Mutating a nanobody against a bacterial polymer-forming cytoskeletal protein

The surface this nanobody covers has two parts. One is a face of strands and short connecting loops, where aromatic side chains lie among polar and acidic ones. The other is a loop rich in leucine and proline near the end of the chain. Both belong to a bacterial polymer-forming cytoskeletal protein, and the sequence used here may be just one domain of it. All structures and binding effects described are computed predictions, not laboratory measurements.

Target sequence: MFQRRTDPFDLPSGGHEITVVLQKGCHLEGRLQFEGTARIDGSFKGEIFTPDILIIGDEAQVTGQVEADVVIISGHFSGDVYATQRVEIQAPAVVRGTIQTAILQIEEGAVFDGKTKMLGPLPGLPRQTKVN

Starting nanobody: QVQLVESGGGLVQAGGSLRLSCAASGYDVSDLSMGWFRQAPGKEREGVAAMSFTGYLTLYADSVKGRFTISRDKGKNTVYLQMDSLKPEDTATYYCAATAGSVKWSNFDHWGQGTQVTVSS

Structure prediction before any mutation:
């Protein structure tokens, strides 16, 4: 069965604009909550929450808890990752801790050391999908 | 199949408090983003309070911030809305809602039958 999704990363437009950029060299501690996409290339300790996309770049070092719809990790992360749709661990990422998500993708060359809990299908709770 | 059943509505005087409960069956509330919506006669349904499946992310409508609190009891598989400092403008049918997606008002797509809250002046 397919999907003619526009590849490959087909999220609804709107609400996916980049809202936060933490550039290399920045060091923050605390709680960051926002709508939209964040890209983290610096150091962060604490909590990051968005209903959209979180990108942890290959030079980033993040410790703590993150929650998003999609989390993409190429850098260093230690702690808990929660994603309602998917987590992507891309080389050369090093991820330690716990991942809870519906889909987990780990690229060859990435390191994941920890535990996972996969969110199961949710019968009787369809998304807004027409047909099909 | 998830079923959501609201309770705790009723008549209350302005300035009073009320706690709504939403019992879920068929699925664990800690695997869903849960929320409360309301609809007054002649108005569109609006989001009131919501909580992500981890509990780490909450949303509140501006009109209820500081007065309403969403919470849950995993052991009872129940989500609550504590409503304090109630105003006549809070009069509405309140609906429990759920989504498998992230906590955004637009993602909620499963609903209970609603419970009436009436705030008298």
């Amino acid at each position: 069965m397919f999907q003619r999704r526009t590849d490959p990363f087909d999220l609804p437009s709107g609400g996916h604009e980049i809202t936060v950029v933490l550039q290399k060299g920045c060091h923050l501690e605390g709680r960051l909550q926002f709508e939209g996409t964040a890209r983290i290339d610096g150091s962060f300790k604490g909590e990051i929450f968005t209903p959209d996309i979180l990108i942890i770049g290959d030079e980033a070092q993040v410790t703590g808890q993150v929650e998003a719809d999609v989390v993409i990790i190429s850098g260093h992360f230690s702690g808990d990752v929660y994603a309602t749709q998917r987590v992507e661990i891309q080389a050369p990422a090093v991820v330690r801790g716990t991942i809870q998500t519906a889909i987990l993708q780990i690229e060859e060359g990435a390191v994941f050391d920890g535990k996972t809990k996969m969110l199961g299908p949710l019968p009787g709770l369809p998304r807004q999908t027409k047909v099909n | 199949q998830v079923q959501l059943v609201e309770s705790g509505g009723g008549l209350v005087q302005a300035g009073g408090s009320l706690r709504l409960s939403c019992a879920a069956s068929g699925y664990d509330v800690s695997d869903l983003s849960m929320g409360w919506f309301r609809q007054a006669p002649g108005k569109e349904r609006e989001g009131v309070a919501a909580m992500s499946f981890t509990g780490y992310l909450t949303l509140y409508a501006d009109s209820v911030k500081g007065r309403f609190t969403i919470s849950r009891d995993k052991g009872k598989n129940t989500v609550y809305l504590q409503m304090d400092s109630l105003k006549p403008e809070d009069t509405a049918t309140y609906y429990c809602a759920a989504t498998a997606g992230s906590v955004k008002w637009s993602n909620f797509d499963h609903w209970g039958q609603g419970t009436q809250v009436t705030v008298s002046s």

Residues are numbered sequentially along each chain, without an antibody numbering scheme. At the start, the nanobody's CDR2 loop lies on the strands around target Phe49, Glu67 and Tyr82. CDR1 rests on target Leu122 and Leu125, and CDR3 reaches these leucines as well as target Pro51 and Asp52. Each round mutates the working design, the best nanobody so far, and is compared with it.

Round 1 pairs Tyr27Asp in CDR1 with Ser102Asp in CDR3. With both in place, predicted binding falls sharply. Tyr27 originally lies against target Leu122, and Ser102 hydrogen-bonds to the backbone of target Pro51, but the variant cannot be placed reliably on the target. One carboxylate would face a leucine and the other an acidic region, so either could be responsible. Neither is kept.

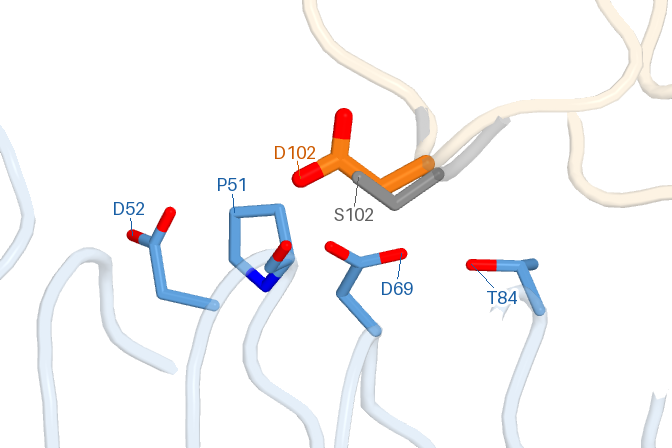
Ser102Asp laid onto the earlier design's pose near target Pro51, Asp52, Asp69 and Thr84, with the old side chain gray, the new one orange and target residues blue. In every panel, a dashed line is a polar contact in that particular model; the discussion ignores those that don't recur across predictions.

Round 2 tries Asp109Ser in CDR3, which is expected to strengthen the complex. Both side chains only graze target Leu125 and Pro126, though Ser102 now makes a backbone hydrogen bond to target Thr84. Removing a charge beside nonpolar residues may help, or the loop may settle differently. Ser109 joins the working design.

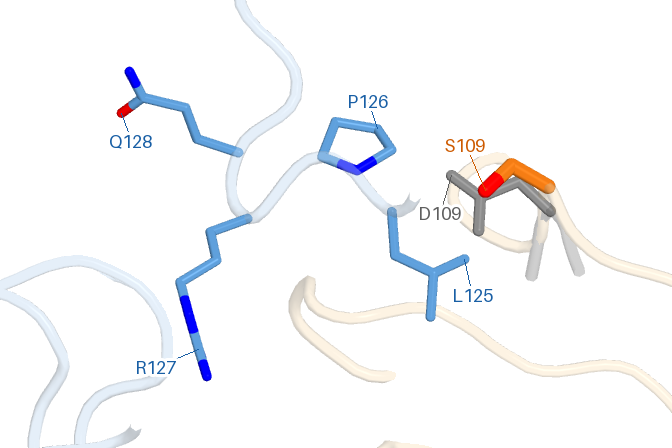
Asp109Ser beside target Leu125, Pro126, Arg127 and Gln128.

Round 3 combines Val103Pro and Lys104Asn. Within the nanobody, these CDR3 changes increase predicted affinity. Where valine only brushes target Pro51, proline sits against it. Asn104 hydrogen-bonds to target Asp52, replacing the lysine's salt bridge and its contact with Pro51. The binder's Leu59 also reaches Pro51, while its Leu32 leaves target Leu122 and Leu125. Proline may stiffen the loop in a useful shape, but the credit cannot be divided. Both mutations are carried forward.

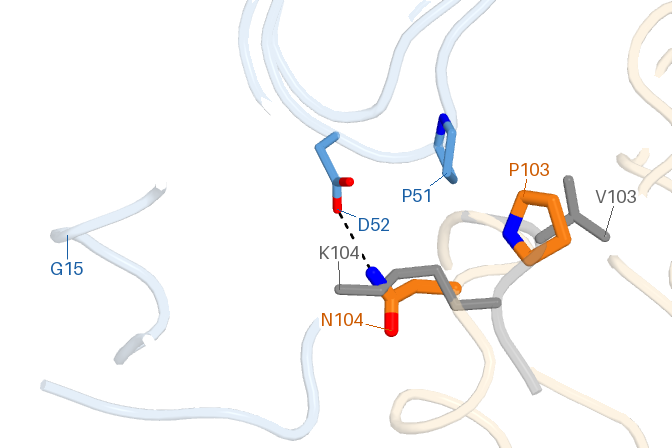
Val103Pro and Lys104Asn with target Gly15, Pro51 and Asp52.

Round 4 makes Gly101Asp in CDR3, a variant thought to be far less able to bind. Glycine makes only slight contact with target Thr84, Pro126 and Arg127. Aspartate hydrogen-bonds to target Gln85 and touches Gln128, but brings its negative charge close to target Asp69. The nanobody shifts, and its Leu57 and Leu59 lose target Pro51. Repulsion, added bulk or both may be at work. Gly101 stays.

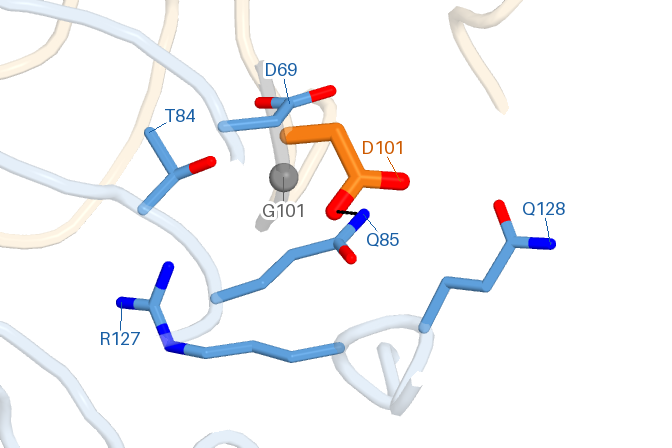
Gly101Asp among target Asp69, Thr84, Gln85, Arg127 and Gln128.

Round 5 tests Gly101Leu, and with it in place, modelled binding drops steeply. Leucine contacts target Asp69, Gln85 and Arg127, but Ser102 trades its hydrogen bond to target Pro51 for bonding to Asp69, and the binder's Ala100 loses target Leu122. Since a neutral side chain also does badly, the position probably needs glycine's small size or backbone freedom. Glycine is retained.

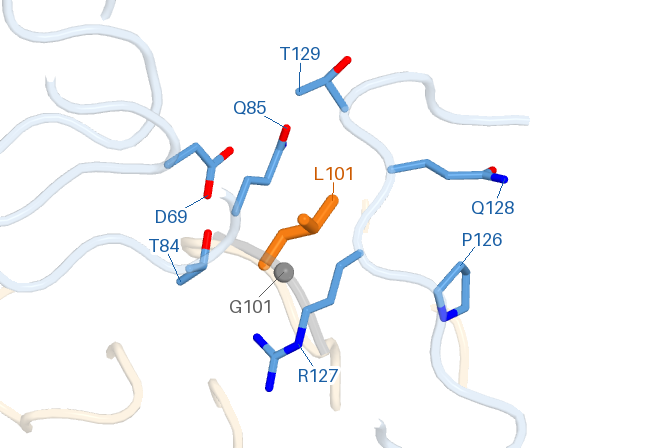
Gly101Leu near target Asp69, Thr84, Gln85 and Arg127.

Round 6 brings Tyr27Gly, which is expected to weaken the complex. In the working design, Tyr27 spreads over target Leu122, Pro123 and Leu125 and hydrogen-bonds to the Pro123 backbone. Glycine keeps no lasting contact, and the binder's Asn107 loses its hydrogen bond to target Thr129. Uncovering this nonpolar patch is the likely cost, and the tyrosine remains.

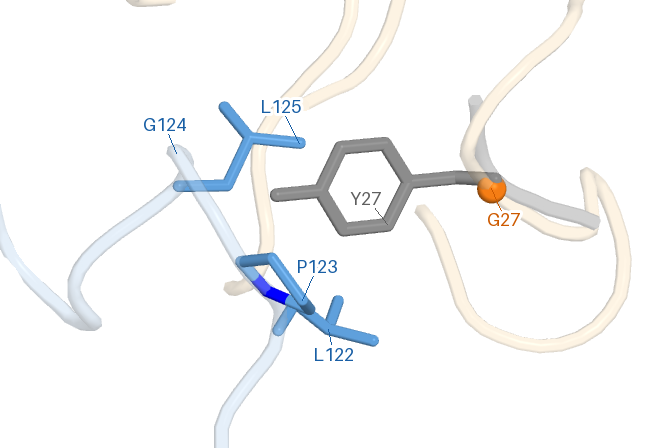
Tyr27Gly beside target Leu122, Pro123, Gly124 and Leu125.

Round 7 introduces Asp31Glu in CDR1 and Ala100Val in CDR3. Together they greatly decrease computed affinity. Residue 31 still touches target Leu122, while residue 100 keeps target Leu122, Leu125 and Arg127, including a backbone hydrogen bond to the arginine. The Asn107 bond to target Thr129 disappears, but the contacts hardly explain so large a loss. Both side chains grow, so crowding is possible. The pair is dropped.

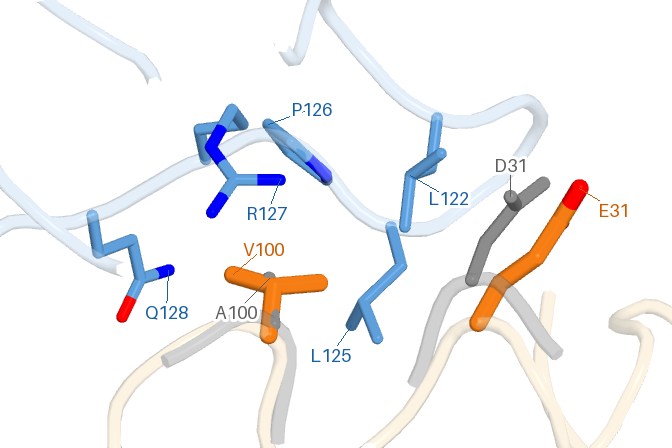
Asp31Glu and Ala100Val against target Leu122, Leu125 and Arg127.

Round 8 changes CDR2 with Leu57Ile and Leu59Met. This variant is thought to be less able to bind. Leu57 lies across target Gln33, Phe49, Thr50 and Pro51, whereas isoleucine gives up Gln33 and Pro51 and touches Glu67. Met59 meets Pro51 as leucine does, and the binder's Ala100 loses target Leu122. Isoleucine branches closer to the backbone and may fit less well, though methionine could contribute too. Both leucines stay.

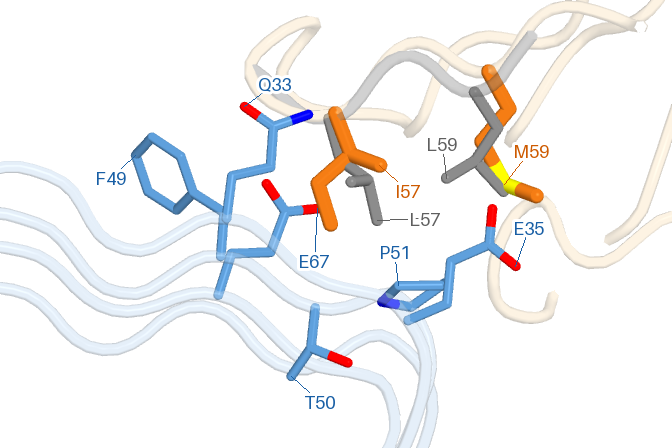
Leu57Ile and Leu59Met over target Gln33, Glu35, Phe49, Thr50, Pro51 and Glu67.

Round 9 turns to Asn107Asp in CDR3. With this mutation, predicted binding falls. The hydrogen bond to target Thr129 gives way to a salt bridge with target Lys130 and a backbone hydrogen bond to Gln128. Meanwhile, Asn104 switches from target Asp52 to the Pro51 backbone. A salt bridge near an exposed chain end may be worth too little to pay for the rearrangement. Asn107 is kept.

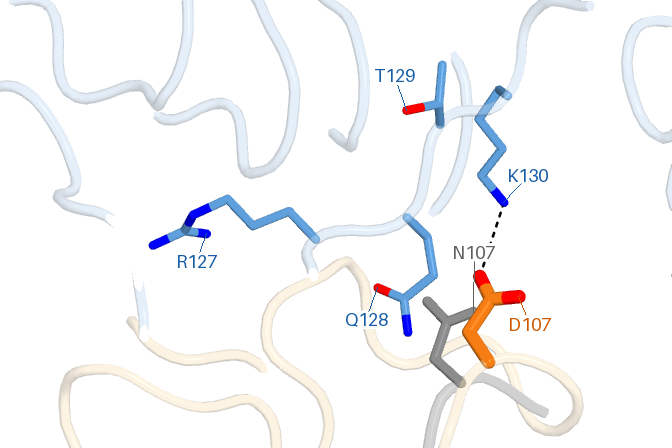
Asn107Asp with target Arg127, Gln128, Thr129 and Lys130.

Round 10 makes Thr54Met in CDR2, which is expected to weaken the complex severely. Threonine hydrogen-bonds to target Glu67 and fits against Glu67 and Tyr82. With methionine, no dependable binding arrangement emerges. The longer side chain has no hydroxyl to offer the carboxylate and may not fit the space. Thr54 remains.

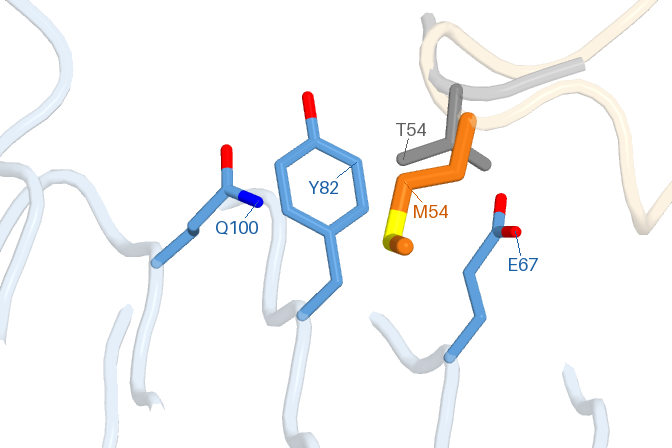
Thr54Met near target Glu67, Tyr82 and Gln100.

Round 11 couples Tyr27Phe with Thr58Gln in CDR2. These changes decrease the nanobody's predicted affinity. Phenylalanine keeps target Leu122 but loses Leu125 and Pro123, hydrogen bond included. Gln58 preserves threonine's backbone hydrogen bond to target Gln33. The nanobody shifts, and Asn107 lets go of target Thr129. The tyrosine hydroxyl may hold the ring in position, though Gln58 cannot be ruled out as a cause. Neither is adopted.

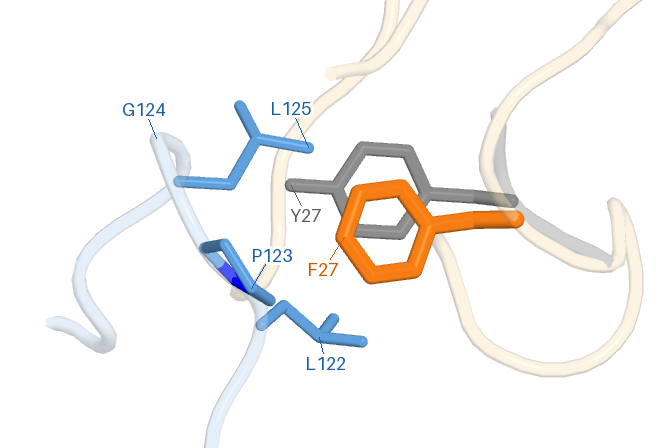
Tyr27Phe beside target Leu122, Pro123, Gly124 and Leu125.

Round 12 tries Asp31Trp, a variant thought to be much less able to bind. Tryptophan touches target Leu122 just as aspartate does and finds no new partner, so the contacts leave the loss unexplained. A large hydrophobic ring near a leucine evidently guarantees nothing, and aspartate may help shape CDR1. Asp31 stays.

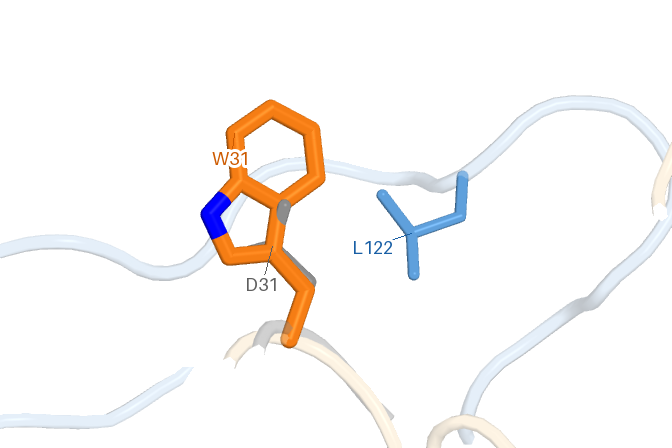
Asp31Trp next to target Leu122.

Round 13 tests Tyr27Arg. With arginine in place, modelled binding falls a long way. It touches target Leu122 but loses tyrosine's hold on Pro123 and Leu125. The binder's Ala100 also separates from target Arg127, and Asn107 from Thr129. A flexible, charged side chain seems a poor substitute for a ring on this nonpolar loop. The working design is unchanged.

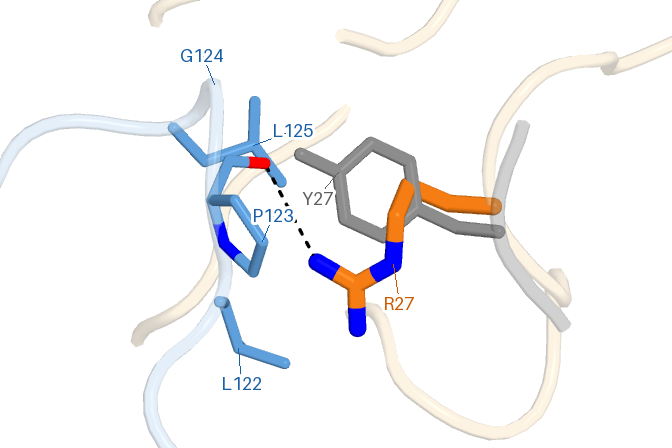
Tyr27Arg against target Leu122, Pro123, Gly124 and Leu125.

Round 14 makes Phe53Arg in CDR2, which is expected to weaken the complex. Phenylalanine rests on target Thr84 and Leu119. Arginine leaves both to lie against target Tyr82 and hydrogen-bond to it, while the binder's Tyr56 loses its own contact with Tyr82. The new bond apparently does not repay the lost ring packing, and arginine is set aside.

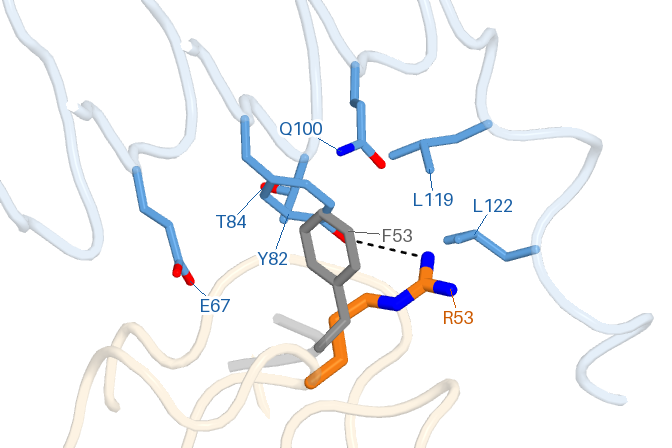
Phe53Arg among target Tyr82, Thr84, Gln100 and Leu119.

Round 15 combines Thr58Leu and Ser102Ala, which leave computed affinity about the same. Leu58 keeps the backbone hydrogen bond to target Gln33. Ala102 still contacts target Pro51 and Asp69 and keeps the backbone bond to Thr84, but lacks serine's bond to Pro51. The binder's Asn104 now bonds to the Pro51 backbone, and Asn107 to the backbone of target Arg127 and Thr129, perhaps compensating. With no clear gain, neither mutation is kept.

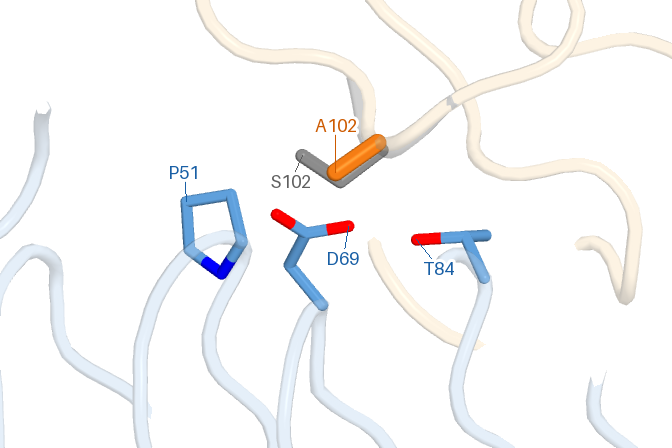
Ser102Ala near target Pro51, Asp69 and Thr84.

Round 16 tries Leu57Phe, a variant thought to be far less able to bind. The ring keeps target Gln33 and Pro51 but loses Phe49 and Thr50. The binder's Thr58 loses its backbone bond to Gln33, Leu59 leaves Pro51, and Tyr27 leaves target Leu125. The bulkier side chain probably props this part of CDR2 away from the surface. Leu57 stays.

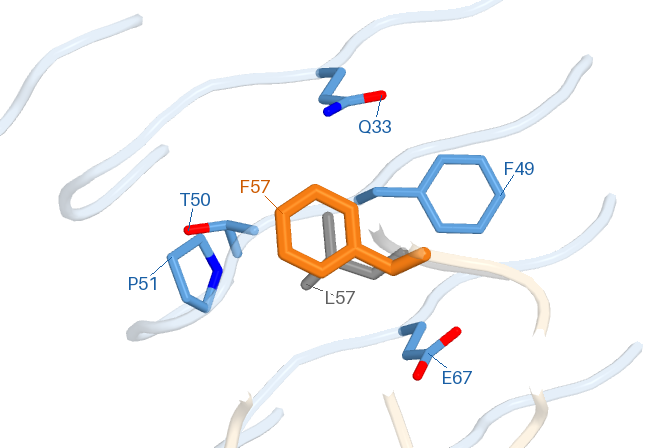
Leu57Phe over target Gln33, Phe49, Thr50 and Pro51.

Round 17 makes Phe53Tyr, and with it in place, predicted binding rises. The ring stays on target Thr84 and Leu119, and now also contacts and hydrogen-bonds to target Gln100. Unlike arginine, tyrosine adds a polar bond while preserving the packing, which likely explains the gain. It enters the working design.

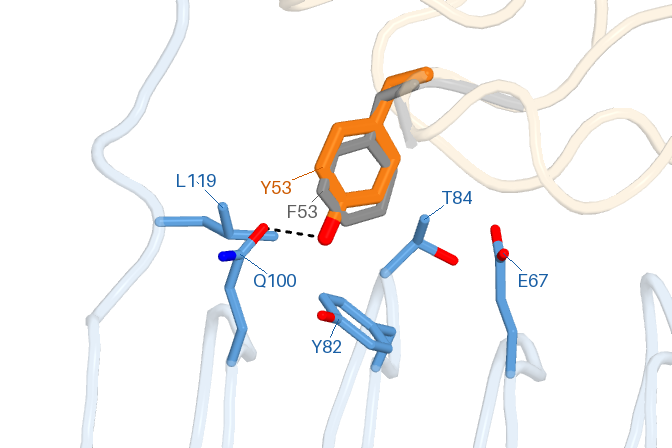
Phe53Tyr with target Tyr82, Thr84, Gln100 and Leu119.

The best design overall carries Phe53Tyr, Val103Pro, Lys104Asn and Asp109Ser. It is predicted to bind far better than the starting nanobody, and its interface is modelled with confidence.

Final nanobody: QVQLVESGGGLVQAGGSLRLSCAASGYDVSDLSMGWFRQAPGKEREGVAAMSYTGYLTLYADSVKGRFTISRDKGKNTVYLQMDSLKPEDTATYYCAATAGSPNWSNFSHWGQGTQVTVSS

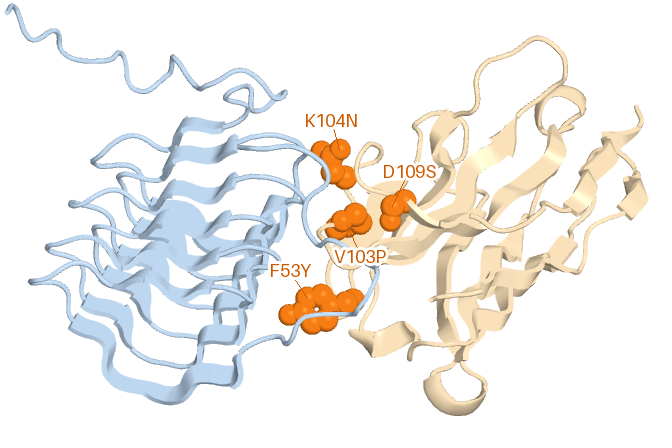
The whole final complex, with the target pale blue, the nanobody pale orange and side chains that differ from the start as orange spheres.

On the target's strands, the predictions favor a closely fitted CDR2. Ser52 and Thr54 offer small hydroxyl side chains to target Glu67, Tyr56 covers target Phe49 and Tyr82, and Leu57 spans target Gln33, Phe49, Thr50 and Pro51. Position 53 does best with a ring that rests on target Thr84 and Leu119 and can hydrogen-bond to Gln100. On the target's leucine-rich loop, they favor Tyr27, with Asp31 and Ala100 left as they are. Elsewhere in CDR3, they favor glycine at 101, a small neutral residue at 102, the Pro103 and Asn104 pair at target Pro51 and Asp52, and serine over aspartate at 109.

The predictions argue against extra bulk at binder positions 31, 54, 57 and 101, arginine in place of the rings at 27 and 53, and negative charge near target Asp69. They also caution against a new salt bridge or hydrogen bond that comes at the expense of existing contacts.